# Fitting a helical minibinder to the ThiS sheet

This site on thiamine biosynthesis protein ThiS, from Thermodesulfobacteriota, mixes hydrophobic side chains with glutamates along its strands. A binder must cover the greasy surface without leaving those charges buried and unpaired.

Target sequence: MIVKLNGKDAELSGKTTVLGLLESRNLPPESVVVEINMEIIPAENYGSTEINDGDHLEILRFVGGG

Starting binder, 81 residues: NPPPSPAEIEMRRAHWRKIVDALIEAMGLTMSDEEKAAIDEMIAFFGEADRQQKLAKADELLARFGGDLGKILQTLHDFLQ

A model of the two together, with the target as the first chain:
Amino acid sequence: MIVKLNGKDAELSGKTTVLGLLESRNLPPESVVVEINMEIIPAENYGSTEINDGDHLEILRFVGGG
Amino acid sequence: NPPPSPAEIEMRRAHWRKIVDALIEAMGLTMSDEEKAAIDEMIAFFGEADRQQKLAKADELLARFGGDLGKILQTLHDFLQ
């Protein structure tokens, strides 16, 4: 499927969750803020939030999240 | 590229407010009154600014603020690059 990730097209292999995407990109879940289609996704929901074709994702990585 | 309408400016400001508030919460930060005022100034500017203008504003504020606000500003700067 194709999504917009931080303003660029990104191809994802098959159905995945936000957590699955973060793991595939080596992004620690505790060090990011994720937004899908203008909605902030709480970290406790990363594992249950499915990514759909055409979604607009913004992932902001910060240092020092605990 | 036509300038954004007043409605679009307010939508962009609301969007950046959500992002900044989420960063503050995720990082466990507490903002001083001075830092809150700087955040308000930045968000108001981001409603009209293009990408390069946003980067320049973040750099300007990073020269004035370190600490907890600096963490937010660095995150936004890295995201906007």

All structures and binding outcomes here are computed predictions, not measurements.

Initially, binder helix 1 sets H15 against target E35 and M38, I19 against target L60, A22 and L23 against target V33, and A26 and M27 against target F62. From helix 4, T75 meets target F62, and F79 meets target N6, E58 and L60. Swaps always name binder residues, and each variant is built on the incumbent, the best design so far.

## Variant 1

Carrying K18->I + I19->V + A26->E, the binder is predicted to be far weaker than the starting design, which stays. No reliable complex emerges. Valine may fall short of target L60, and glutamate brings charge beside target F62, but the effects are inseparable.

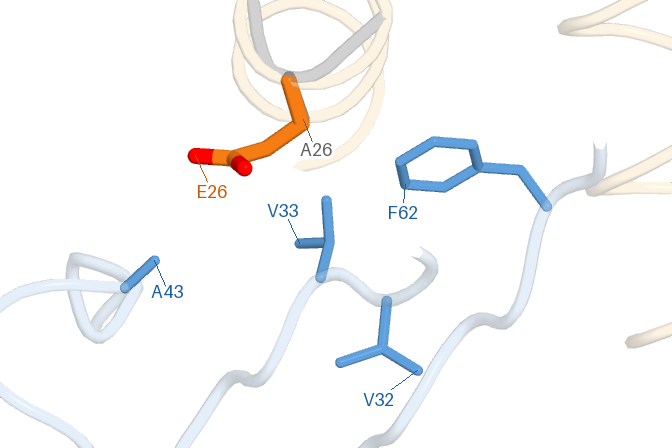
A26->E, overlaid on the incumbent's pose near target V32, V33, A43 and F62, with the old side chain gray, the new orange and target residues blue. These views use one predicted model apiece and draw its polar contacts as dashes; the discussion ignores those that don't recur across predictions.

## Variant 2

Predicted binding under H15->R + A26->R is improved, making this the incumbent. Where H15 hydrogen-bonds to target E35, R15 forms salt bridges with target E35 and E58. R26 keeps alanine's contact with target F62 and adds hydrogen bonds to target Y46 and the backbone of P29 and V32. Arginine's reach plausibly helps at either position.

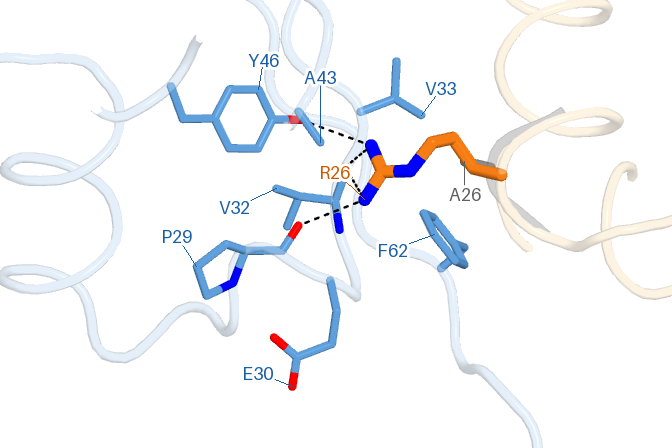
A26->R among target P29, V32, Y46 and F62.

## Variant 3

For the K18->R + I72->V + T75->A variant, we'd expect stronger binding than the incumbent's, and all three swaps carry forward. K18 only grazes target M38 and I40, whereas R18 hydrogen-bonds to the M38 backbone, a possible source of the gain. Binder position 75 still touches target F62, and 72 has no lasting contact either way.

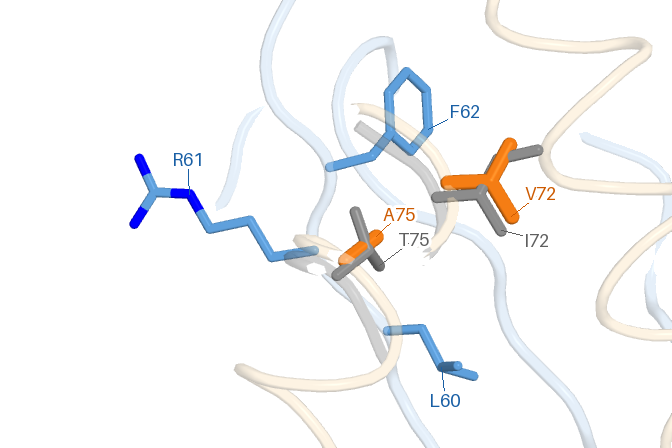
T75->A + I72->V, with target L60, R61 and F62.

## Variant 4

With R18->V + L23->F, the binder is predicted to be much weaker than the incumbent, and its placement is uncertain. Valine cannot replace arginine's hydrogen bond to target M38, and phenylalanine may crowd leucine's spot against target V33 and F62.

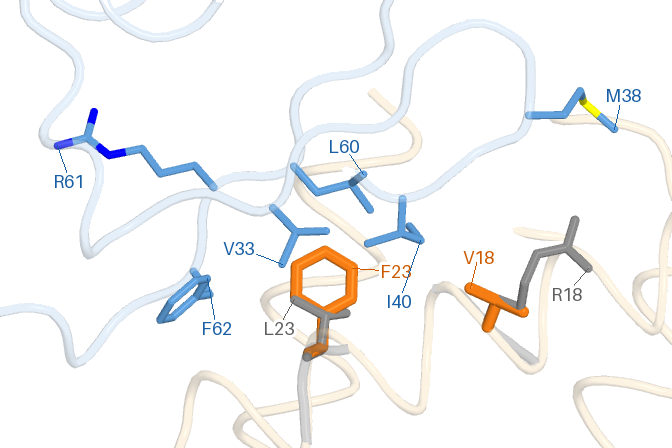
R18->V + L23->F, overlaid on the incumbent's pose near target V33, M38 and F62.

## Variant 5

Modelled binding under R15->G + M27->N + L76->Y + F79->Y is severely impaired. Without a dependable structure, only the old contacts offer clues: glycine forfeits the salt bridges to target E35 and E58, and asparagine makes a partner of target F62 polar. The tyrosines near target L60 cannot be judged separately.

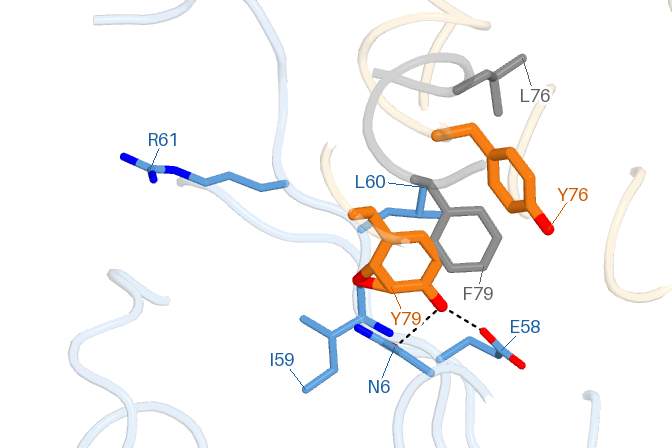
F79->Y + L76->Y near target N6, E58 and L60.

## Variant 6

For R18->F + L23->Q + R26->L, we'd expect far weaker binding than the incumbent's. The binding mode is unresolved. Both arginines lose their hydrogen-bonding groups, while the leucine against target V33 and F62 turns polar, probably mismatching the local chemistry.

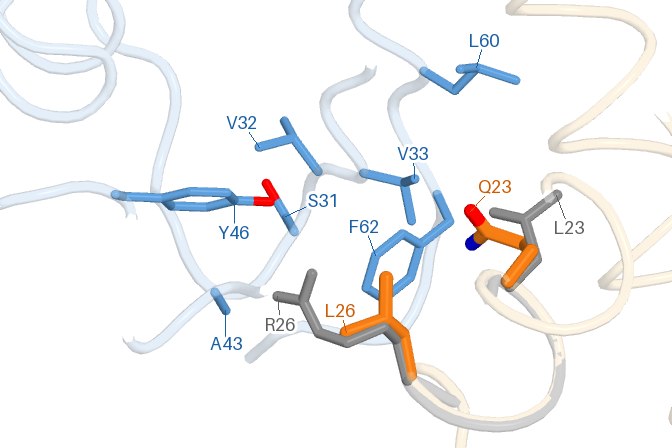
R26->L + L23->Q, overlaid on the incumbent's pose near target V33, Y46 and F62.

## Variant 7

Carrying M11->R + E60->Q + A75->T + F79->Y, the binder is predicted to be about level with the incumbent, which stays. Y79 adds contact with target N6 and a hydrogen bond to target E58, but binder R15 loses its salt bridge there, perhaps an even trade. Binder R26 gains a hydrogen bond to the target E30 backbone. T75 still meets target F62, and binder positions 11 and 60 remain outside the interface.

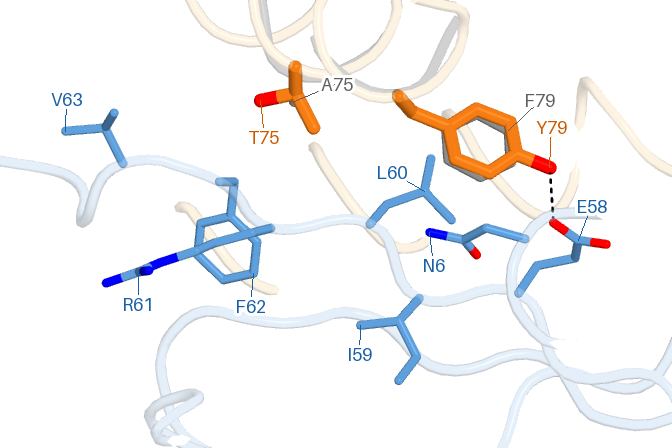
F79->Y + A75->T beside target N6, E58, L60 and F62.

## Variant 8

Computed binding under R15->F + I19->V + A22->M is sharply impaired, with no trustworthy arrangement of the chains. Phenylalanine cannot pair with the target glutamates, valine offers target L60 less surface, and methionine may overfill alanine's space against target V33.

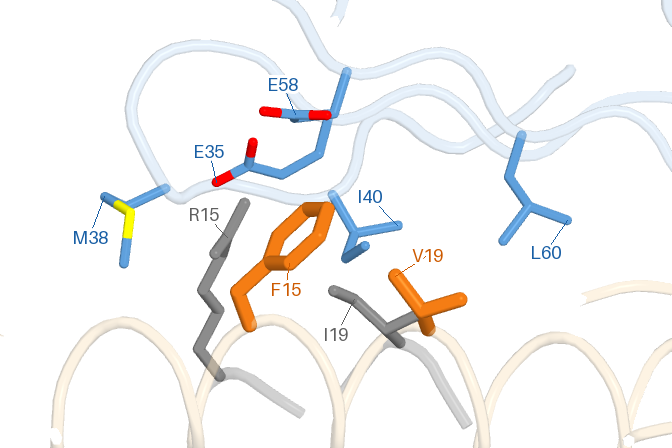
R15->F + I19->V near target E35, E58 and L60.

## Variant 9

For R15->K + I19->M + A22->L + R26->E, we'd expect binding well below the incumbent's. The new contacts are unknown. Glutamate cannot donate R26's hydrogen bonds to the target backbone, and leucine may be too bulky against target V33, though the milder swaps could also contribute.

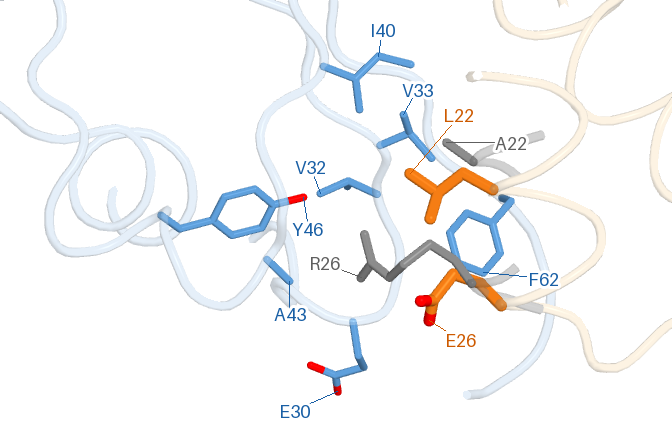
R26->E + A22->L near target V32, V33, I40 and Y46.

## Variant 10

With A75->H + F79->V, the binder is expected to be far weaker than the incumbent, and it finds no convincing position. Histidine may crowd target F62, while valine probably cannot span target E58 and L60 as the aromatic ring does.

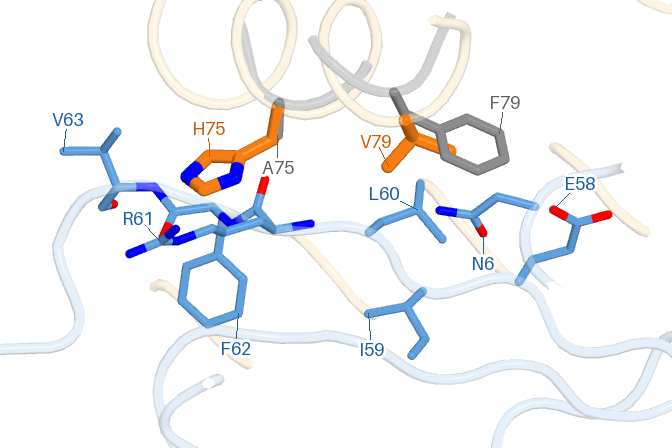
F79->V + A75->H, overlaid on the incumbent's pose near target E58, L60 and F62.

## Variant 11

Predicted binding under R26->A + E35->D + A75->T is roughly preserved, so the incumbent stands. A26 and T75 both touch target F62, and the binder's own residue 35 makes no persistent contact. Binder A22 gains target I40 as L23 loses target F62. R26's hydrogen bonds vanish at little apparent cost, suggesting they are dispensable here.

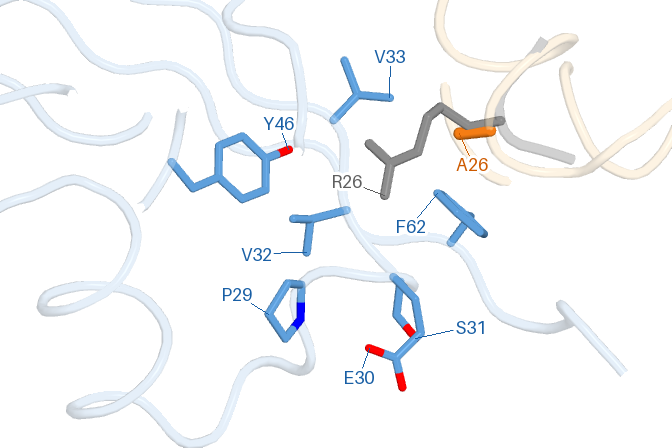
R26->A among target P29, V32, Y46 and F62.

## Variant 12

For the P6->A + I19->Y + D50->T + F79->Y variant, we'd expect stronger binding, and it becomes the incumbent. I19 rests on target L60 alone, whereas Y19 also covers target E35, I40 and E58 and hydrogen-bonds to E35. Y79 again adds target N6 and a hydrogen bond to target E58.

Binder R18 takes over from R15 both the salt bridge to target E35 and the packing against target M38, while A22 gains target I40. Because binder positions 6 and 50 lie outside the interface and Y79 accompanies no gain in variant 7, Y19 is the likeliest contributor, though it is never tested alone.

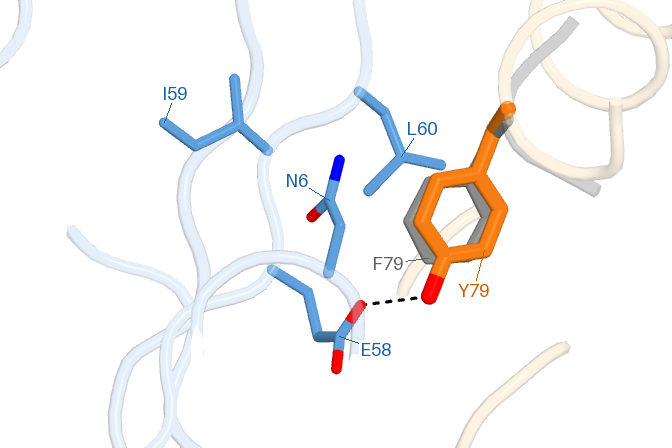
F79->Y beside target N6, E58, I59 and L60.

## Variant 13

Carrying R18->L + L23->Y + A75->L + Y79->R, the binder is predicted to be much weaker than the new incumbent and cannot be placed reliably. Leucine removes R18's polar links to target E35 and M38. Added bulk may crowd target F62, and target L60 loses an aromatic partner.

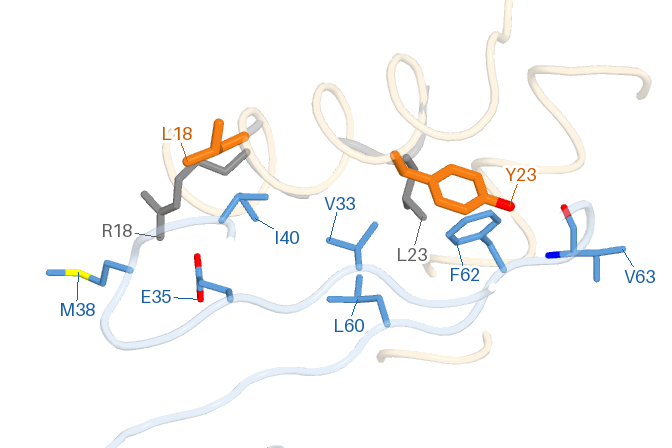
R18->L + L23->Y, overlaid on the incumbent's pose near target V33, E35, M38 and F62.

## Variant 14

Modelled binding under R15->E + R18->K + Y79->E is heavily impaired, leaving the geometry in doubt. Both new carboxylates would lie near target E58, so repulsion is plausible. Lysine keeps R18's charge but may not bridge target E35 and the M38 backbone.

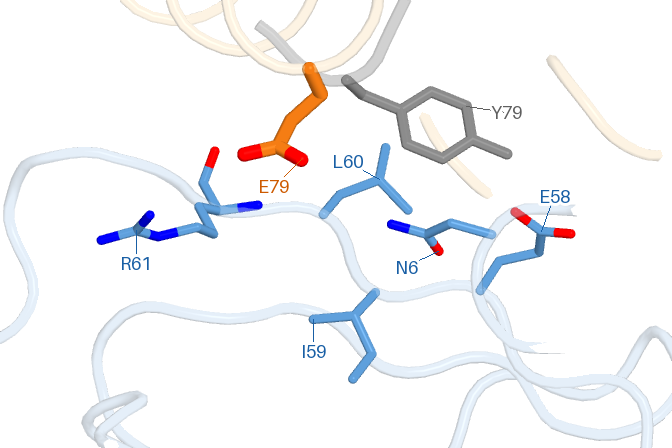
Y79->E, overlaid on the incumbent's pose near target N6, E58 and L60.

## Variant 15

For R15->L + A22->V + L23->F, we'd expect far weaker binding than the incumbent's. No credible complex results. R15 now only brushes target E58, so crowding around target V33 seems the likelier cause, although the lost charge may matter.

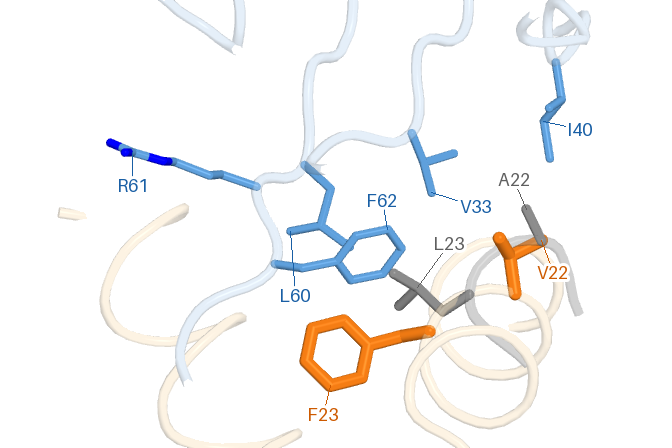
L23->F + A22->V near target V33, I40 and F62.

## Variant 16

With R15->Y + R18->M + Y19->N + Y79->T, the binder is predicted to be much weaker than the incumbent, with no well-defined fit. Methionine cannot form the salt bridge to target E35, and shrinking both interface tyrosines probably uncovers target L60.

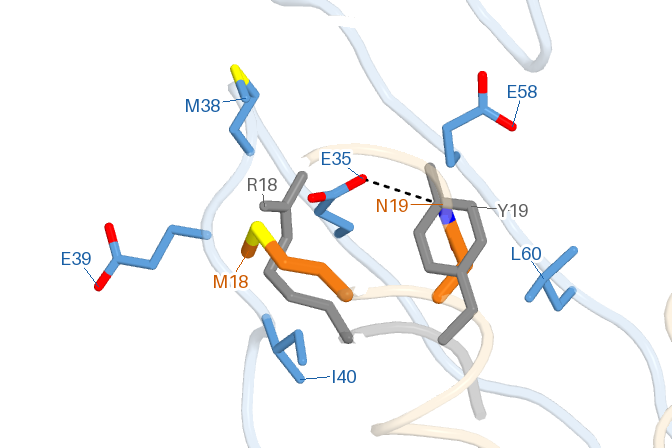
R18->M + Y19->N near target E35, M38, I40 and L60.

## What this target wants

Variant 12 is the overall best, with predicted binding far better than the start's and a confidently modelled interface.

Final sequence: NPPPSAAEIEMRRARWRRYVDALIERMGLTMSDEEKAAIDEMIAFFGEATRQQKLAKADELLARFGGDLGKVLQALHDYLQ

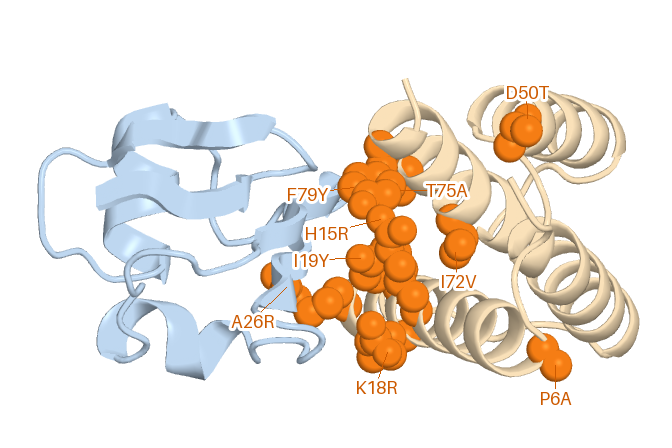
The final complex, with the target pale blue, the binder pale orange and side chains that differ from the start as orange spheres.

Every variant combines swaps, so preferences at single positions are inferences. The predictions favor aromatic rings at binder positions 19 and 79, covering target L60, with tyrosine hydroxyls reaching target E35 and E58. They also favor arginine at binder position 18, engaging target E35 and the M38 backbone, with binder R15 keeping positive charge nearby.

Around target V33 and F62, they favor modest hydrophobic side chains: binder A22, L23 and M27, with alanine or threonine at 75. Binder position 26 accepts arginine or alanine.

The changes to avoid are those accompanying large predicted losses: extra bulk at binder positions 22, 23 or 75, polar residues at 23 or 27, acids at 15, 26 or 79, hydrophobic residues at 15 or 18, and small side chains at 19 or 79.